A tryptophan, set in a loop near several aspartates, was the most distinctive residue of the site studied here. The target was a bacterial molybdopterin-guanine dinucleotide biosynthesis protein A like protein, or possibly one domain of it, and the binder was a nanobody.

Target sequence: MLKDITSVQPLENYQLHLKFEDNQEGVVDISQLIEFTGIFAPLQDLTYFNQVKLNPEWGTIYWENGADLDPDVLYCIVTNQIISTYEKASFR

Starting nanobody: QVQLQESGGGLVQAGGSLRLSCAASGRTFSIILMGWFRQAPGTEREFVAAILAKAGTTYYADSVKGRFTISIDKAKNTVYLQMNSLKPEDTAVYYCAAGGGAGYGRLFSYWGQGTQVTVSS

A model of the two together, with the target as the first chain:
Amino acid sequence: MLKDITSVQPLENYQLHLKFEDNQEGVVDISQLIEFTGIFAPLQDLTYFNQVKLNPEWGTIYWENGADLDPDVLYCIVTNQIISTYEKASFR
Amino acid sequence: QVQLQESGGGLVQAGGSLRLSCAASGRTFSIILMGWFRQAPGTEREFVAAILAKAGTTYYADSVKGRFTISIDKAKNTVYLQMNSLKPEDTAVYYCAAGGGAGYGRLFSYWGQGTQVTVSS
Repeated sequence: MLKDITSVQPLENYQLHLKFEDNQEGVVDISQLIEFTGIFAPLQDLTYFNQVKLNPEWGTIYWENGADLDPDVLYCIVTNQIISTYEKASFR
Repeated sequence: QVQLQESGGGLVQAGGSLRLSCAASGRTFSIILMGWFRQAPGTEREFVAAILAKAGTTYYADSVKGRFTISIDKAKNTVYLQMNSLKPEDTAVYYCAAGGGAGYGRLFSYWGQGTQVTVSS
């Protein structure tokens, strides 16, 4: 059930529109997921936040300073699926 | 780098309760998701419960819903699993897991050593 992110579009505030390889899509409010500390501290600046990039090899989003987020967590939020649907992939 | 330390396992009679703790240390800003898995001998590791560290949203396996409660103390970077109405089928090694942010791996990148829970009938 692992799905790669295929598209990222910054929206207003800390929201990102995401598409996944199975054509599921939705909006995630990143400020509800992270604390703006450590490697995430620069993301509090919306100009910097909006510079998010897609890594198509890993199917992940990231920022120039090396911050990234787990696409499986983002997928669960976008699709409102229970994390248990990913437990088999975690054991591999 | 994140280190996870479980505690609270032990032997308990059926119908009893235990509370597991898992303290996280290191680069804890990278922890978006914390949770618990369990594994009995000869079985696959099974999801038990998880919580989004900031939002507080919780997830439970159907087999434990209503009996187990996951919670988090953000100030201590510690997740808890309150296990009530324990059954012999709950006997397993319980593993704390964390991840969801920065770095390699998907979903749960960091794992504890596990703590044994034994429920006698």

Nothing was measured in a laboratory; every structure and outcome was a computed prediction. Residues were numbered sequentially along each chain, without an antibody scheme. All mutations were made in the binder, mostly in its binding loops (CDRs), and each design was built on and compared with the running best, initially the starting nanobody.

## Design 1: position 107

Leucine 107, in CDR3, was mutated to isoleucine. It had rested against the target's Asp72, Ile83 and Tyr86, its backbone hydrogen-bonding to Asp70. The mutation appeared to compromise predicted binding. No reliable complex emerged, perhaps because branching next to the backbone fitted this surface poorly.

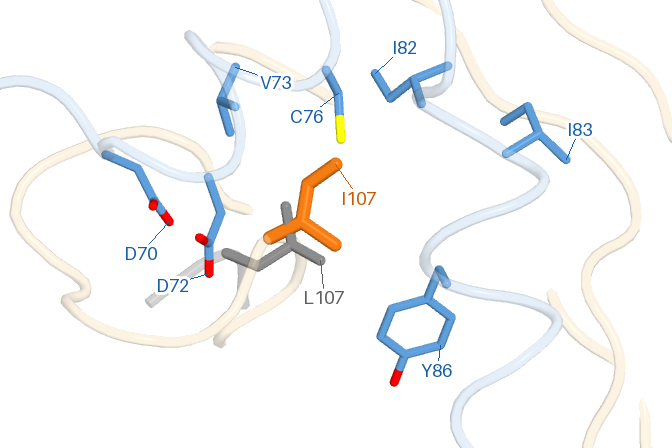
Leucine 107 to isoleucine near the target's Asp72, Ile83 and Tyr86, with the old side chain gray, the new one orange and target residues blue. Each close-up shows one of several predicted models, with close polar atoms joined by dashes; some don't hold up in repeat predictions, and the text doesn't count them.

## Design 2: position 32

Isoleucine 32, a CDR1 residue lying against the target's Ile34 and Leu69, became proline. This variant was predicted to bind less favorably than the running best. Its placement was uncertain; proline may have distorted the loop while offering less hydrophobic surface.

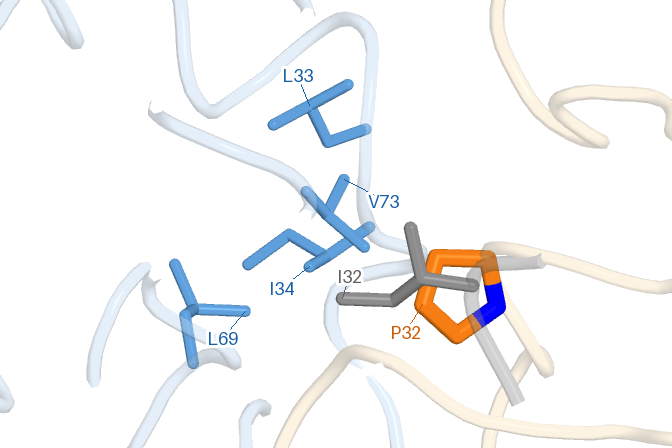
Isoleucine 32 to proline, laid onto the earlier pose, near the target's Ile34 and Leu69.

## Design 3: positions 30 and 33

In CDR1, serine 30 became aspartate and leucine 33 became glycine. The serine had made no lasting contact, and the leucine had only grazed the target's Val73 and Ile83. The predicted effect on binding was detrimental. No dependable pose remained, and neither mutation could be blamed individually.

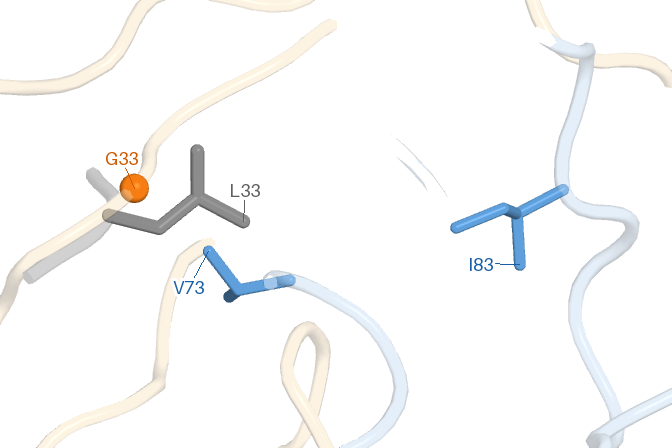
Leucine 33 to glycine near the target's Val73 and Ile83.

## Design 4: position 104

Tyrosine 104, in CDR3, had leaned on the target's Trp58 and was mutated to arginine. The change appeared to boost predicted binding, making this the running best.

In a shifted pose, the arginine formed salt bridges with the target's Asp4 and Asp72, hydrogen-bonded to the backbone of Lys3 and Trp58, and lay against Thr60 and Pro71. Its long reach and positively charged guanidinium group, rich in hydrogen-bond donors, probably suited this acidic patch.

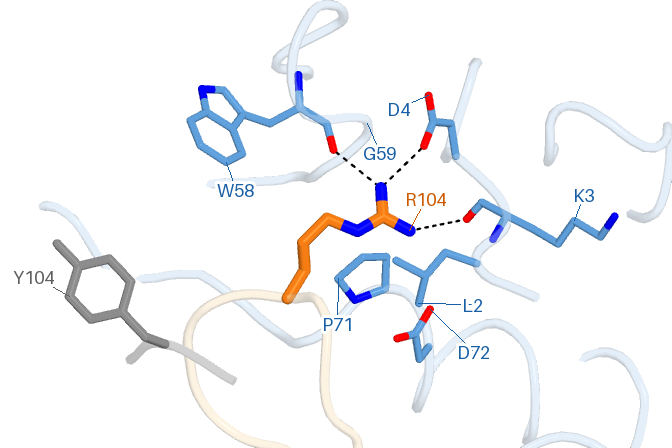
Tyrosine 104 to arginine, with the old binder laid onto the new pose, near the target's Asp4, Trp58 and Asp72.

## Design 5: position 103

Glycine 103, whose CDR3 backbone hydrogen-bonded to the target's Asp68, became alanine. The modelled variant bound about as favorably as the running best and was not kept.

Alanine preserved the bond and touched the target's Thr60 and Asp68, while the binder's Phe29 gained packing. However, the binder's Arg104 lost the target's Pro71 and Asp72, so gains and losses may have cancelled.

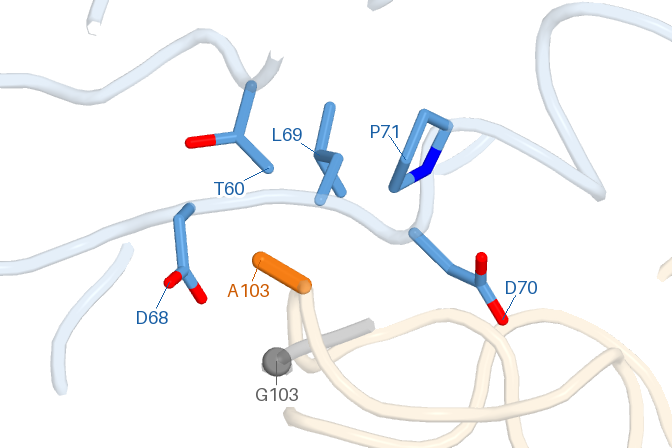
Glycine 103 to alanine near the target's Thr60 and Asp68.

## Design 6: positions 32 and 103

Isoleucine 32, which touched the target's Ile34, became alanine, and glycine 103, bonded to the target's Asp68, became proline. The effect on computed binding was unfavorable. The complex could not be modelled reliably. Lost hydrophobic contact or proline's rigid backbone, which cannot donate a hydrogen bond, could each have contributed.

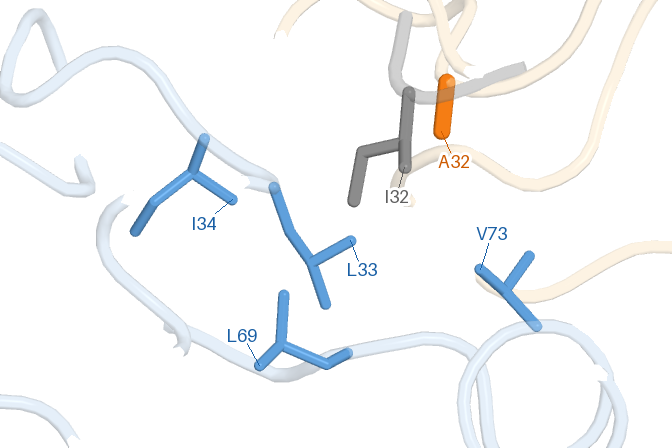
Isoleucine 32 to alanine near the target's Leu33, Ile34 and Leu69.

## Design 7: position 54

Lysine 54, in CDR2, was mutated to leucine. It had lain along the target's Ser31 to Glu35, hydrogen-bonding to the backbone of Ser31 and Ile34 and forming a salt bridge with Glu35. The mutation appeared neutral for predicted binding, and lysine stayed.

Leucine kept only packing against the target's Gln32, Leu33 and Ile34, suggesting that nonpolar contact could substitute for the polar bonds.

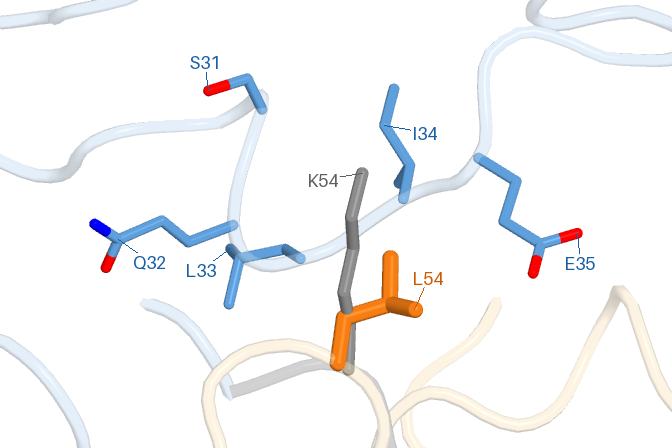
Lysine 54 to leucine beside the target's Ser31 to Glu35.

## Design 8: positions 100 and 104

In CDR3, glycine 100, which brushed the target's Asp70 and Val73, became asparagine, and arginine 104, which bridged the target's Asp4 and Asp72, became alanine. The variant was computed to bind less favorably than the running best. No credible pose was found. Losing the arginine was a plausible cause, although the asparagine was never tested alone.

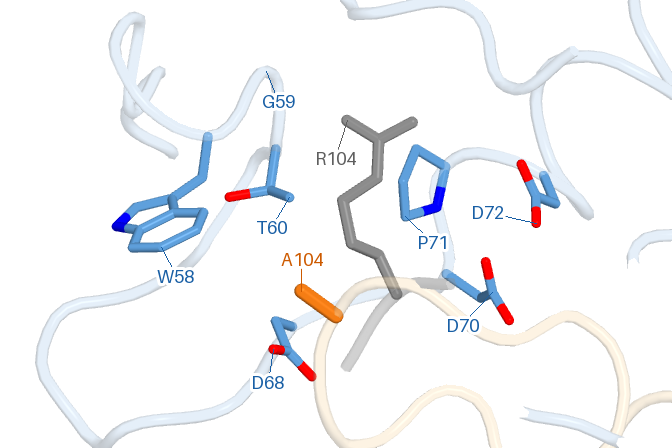
Arginine 104 to alanine near the target's Trp58, Pro71 and Asp72.

## Design 9: position 100

Glycine 100, at the edge of the target's Asp70 and Val73, was mutated to serine. The predicted effect on binding was favorable, and this became the running best.

Serine made no persistent target contact. The binder's Ile32 moved from the target's Ile34 to Leu33, and the binder's Phe29 and Lys54 shed some packing. These contacts did not explain the gain, though serine may have steadied the loop.

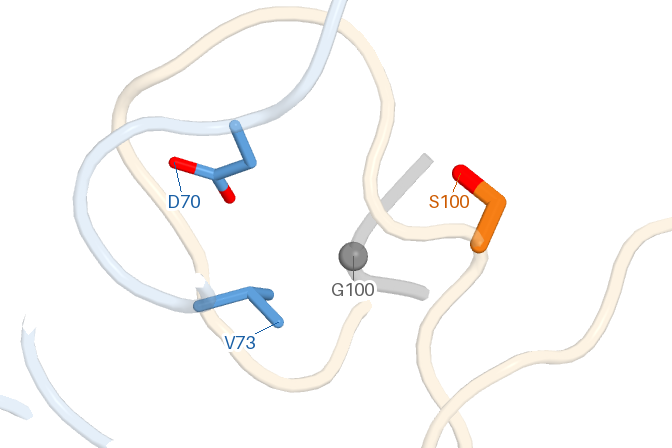
Glycine 100 to serine near the target's Asp70 and Val73.

## Design 10: positions 103 and 104

Glycine 103 became glutamate and arginine 104 became tyrosine. The glycine had bonded to the target's Asp68, and the arginine to its Asp4 and Asp72. Together they appeared to compromise predicted binding severely. No trustworthy pose remained. Adding a negative charge and removing a positive one probably suited the aspartates poorly, but the two effects were not separated.

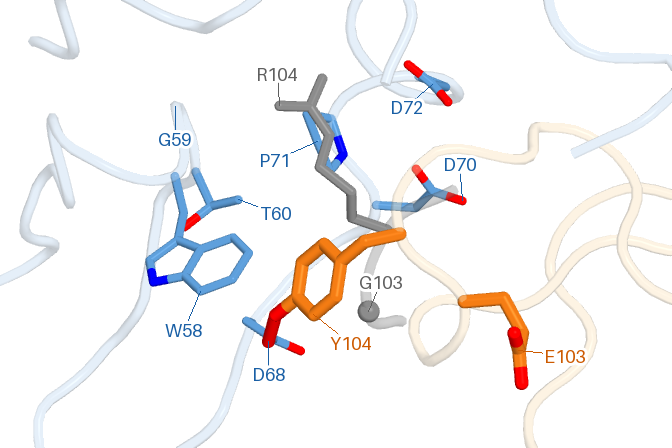
Glycine 103 to glutamate and arginine 104 to tyrosine near the target's Trp58, Asp68 and Asp72.

## Design 11: position 104

Arginine 104, with its salt bridges and its bonds to the target's backbone at Lys3 and Trp58, was mutated to alanine alone. The modelled variant bound far less favorably than the running best. It had no well-defined placement, suggesting that the arginine anchored the complex from beyond the reach of a methyl group.

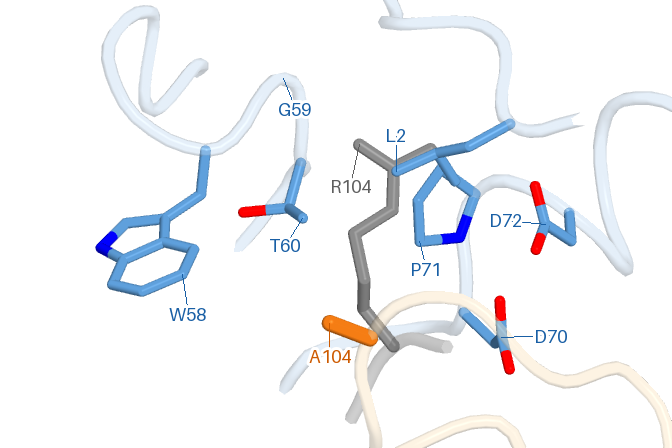
Arginine 104 to alanine near the target's Trp58, Thr60 and Asp72.

## Design 12: positions 53 and 99

Alanine 53, in CDR2, became arginine, and glycine 99, in CDR3, became alanine. Neither had touched the target consistently. The effect on computed binding was favorable, and both mutations entered the running best.

The arginine lay against the target's Glu35 and formed a salt bridge with it, while the binder's Lys74 lost its own. The alanine just reached the target's Val73. Packing also shifted, with the binder's Leu52 gaining the target's Leu33 and the binder's Phe108 gaining Tyr86. The new charge pair may have helped, but neither mutation was isolated.

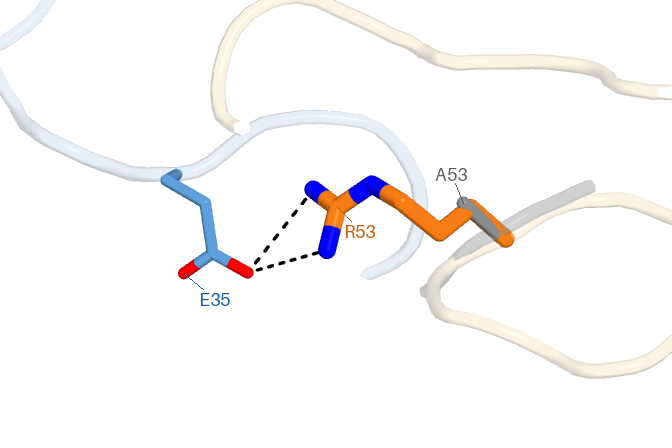
Alanine 53 to arginine beside the target's Glu35.

## Design 13: positions 101 and 104

In CDR3, glycine 101, which shared a backbone hydrogen bond with the target's Asp70, became glutamine, and arginine 104, paired with the target's Asp4 and Asp72, became tyrosine. The pair appeared to compromise predicted binding greatly.

Glutamine reached the target's Ile34, Phe40 and Glu35 backbone, and tyrosine hydrogen-bonded to Asp68. These contacts apparently could not replace the lost salt bridges and the loop's backbone bonds to Asp68 and Asp70.

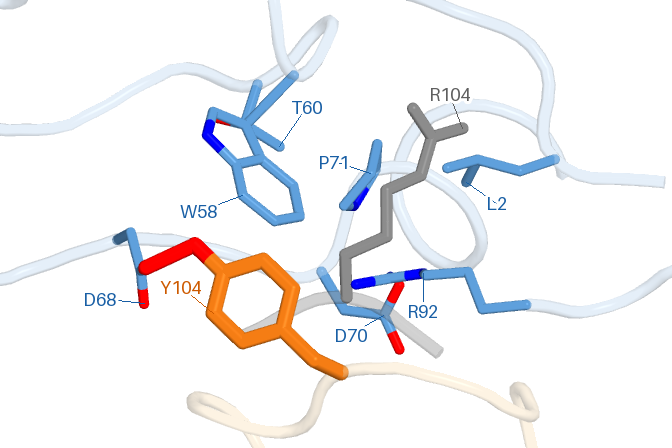
Arginine 104 to tyrosine near the target's Trp58, Thr60 and Asp68.

## Design 14: position 104

Arginine 104, which engaged both aspartates and backbone on the target, was mutated to lysine. This variant was predicted to bind less favorably than the running best.

Lysine held no stable contact, and the binder's Phe108 lost the target's Tyr86. Positive charge alone seemed insufficient, probably because a single amine could not span as many partners as guanidinium.

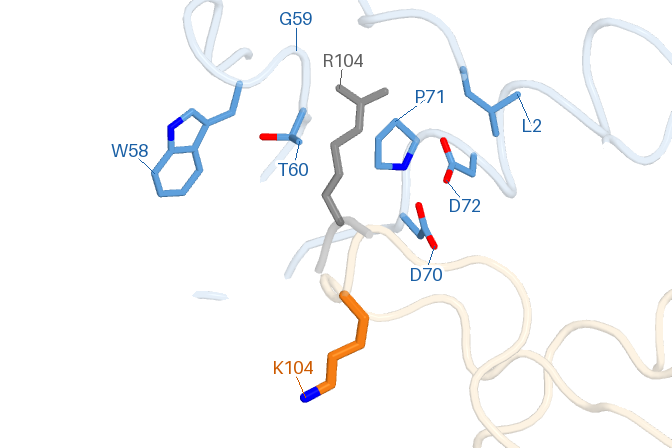
Arginine 104 to lysine near the target's Trp58, Pro71 and Asp72.

## Design 15: position 33

The binder's leucine 33, in CDR1, had only skimmed the target's Ile82 and was mutated to alanine. The predicted effect on binding was strongly detrimental. No reliable pose survived, which so slight a contact did not explain. The leucine may have supported the binder's own loops, consistent with the earlier glycine-containing design.

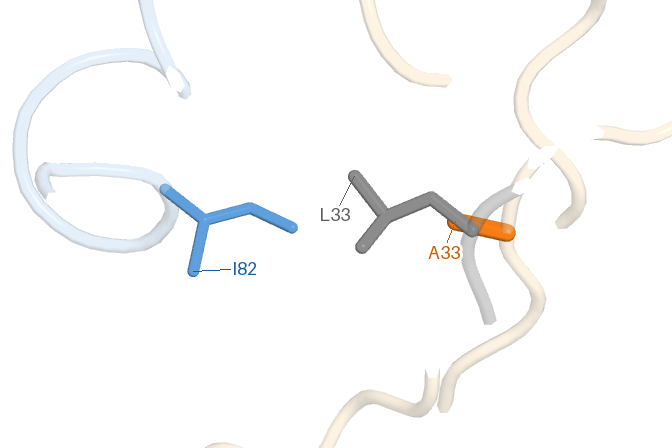
Leucine 33 to alanine near the target's Ile82.

## Design 16: positions 54 and 104

Lysine 54, paired with the target's Glu35, became serine, and arginine 104, paired with the target's Asp4 and Asp72, became methionine. These mutations appeared to weaken predicted binding sharply. The binder could not be placed with confidence. Methionine offered length without charge, and losing the arginine may have sufficed, leaving the serine's share unknown.

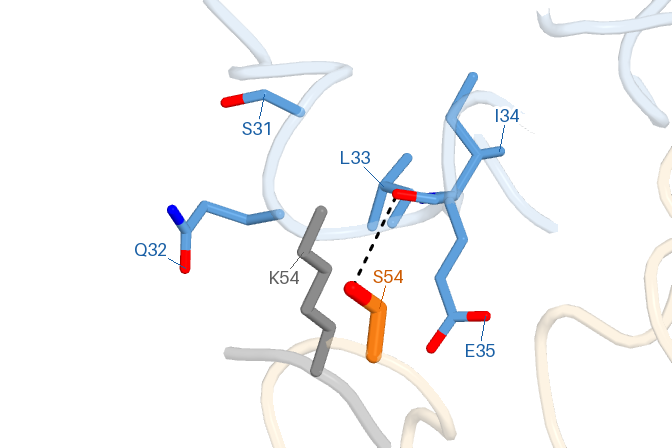
Lysine 54 to serine beside the target's Ser31 to Glu35.

## Design 17: position 104

Arginine 104, lodged in the target's acidic patch, was returned to the original tyrosine. The modelled variant bound far less favorably than the running best.

Tyrosine touched only the target's Thr60, and the binder's Arg106 and Phe108 both lost the target's Tyr86. The arginine had probably helped hold neighboring CDR3 residues in place.

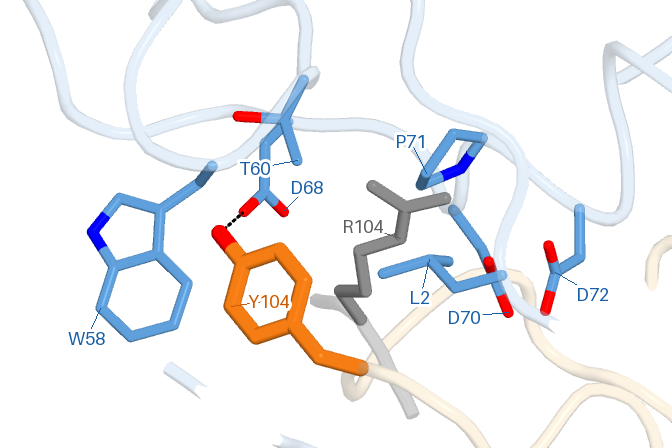
Arginine 104 to tyrosine near the target's Trp58, Thr60 and Asp72.

## Design 18: position 101

Glycine 101, bonded through its backbone to the target's Asp70, was mutated to glutamine alone. The effect on computed binding was detrimental.

Glutamine again met the target's Ile34, Phe40 and Glu35 backbone, but the loop's bonds to Asp70 and Asp68 disappeared, along with packing on Thr60 and some on Tyr86. Accommodating the side chain probably displaced CDR3.

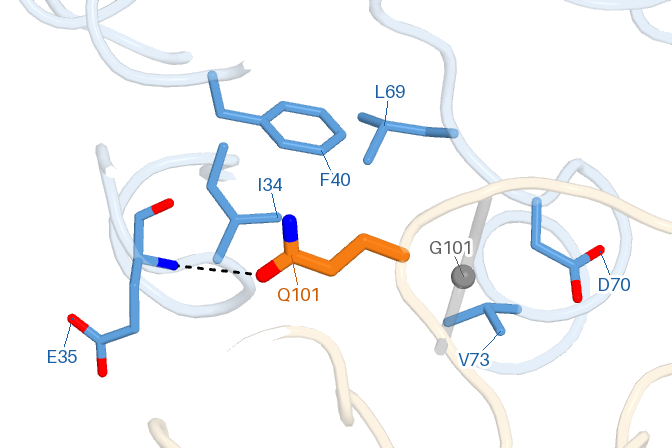
Glycine 101 to glutamine near the target's Ile34, Glu35, Phe40 and Asp70.

## What the predictions favored

Design 12 was the best overall, carrying tyrosine 104 to arginine, glycine 100 to serine, alanine 53 to arginine and glycine 99 to alanine. It was predicted to bind far better than the starting nanobody, with moderate confidence in the modelled interface.

Final sequence: QVQLQESGGGLVQAGGSLRLSCAASGRTFSIILMGWFRQAPGTEREFVAAILRKAGTTYYADSVKGRFTISIDKAKNTVYLQMNSLKPEDTAVYYCAAASGAGRGRLFSYWGQGTQVTVSS

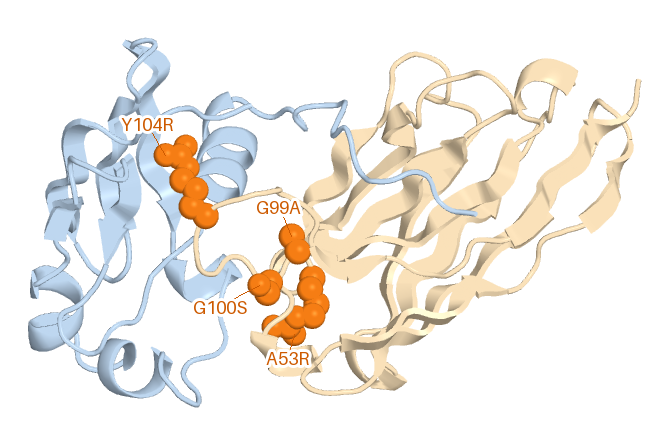
The final complex, with the target pale blue, the binder pale orange and side chains that differ from the start as orange spheres.

Above all, the predictions favored arginine at binder position 104, reaching the target's Asp4, Asp72 and nearby backbone. They also favored a compact CDR3 whose backbone could meet the target's Asp70 and Asp68, with serine at 100, glycine at 101 and glycine or alanine at 103.

In CDR2, the binder's Arg53 and Lys54 complemented the target's Glu35, although Arg53 was only tested alongside Ala99, and leucine was predicted to serve about equally at 54. Hydrophobic side chains completed the modelled interface: the binder's Ile32 and Leu52 met the target's Leu33, its Leu107 and Phe108 met Tyr86, and its untested Phe47 and Tyr59 met Ile82.

The changes to avoid, according to the predictions, were lysine, tyrosine or alanine at 104, glutamine at 101, isoleucine at 107, proline at 32 and a small side chain at binder position 33.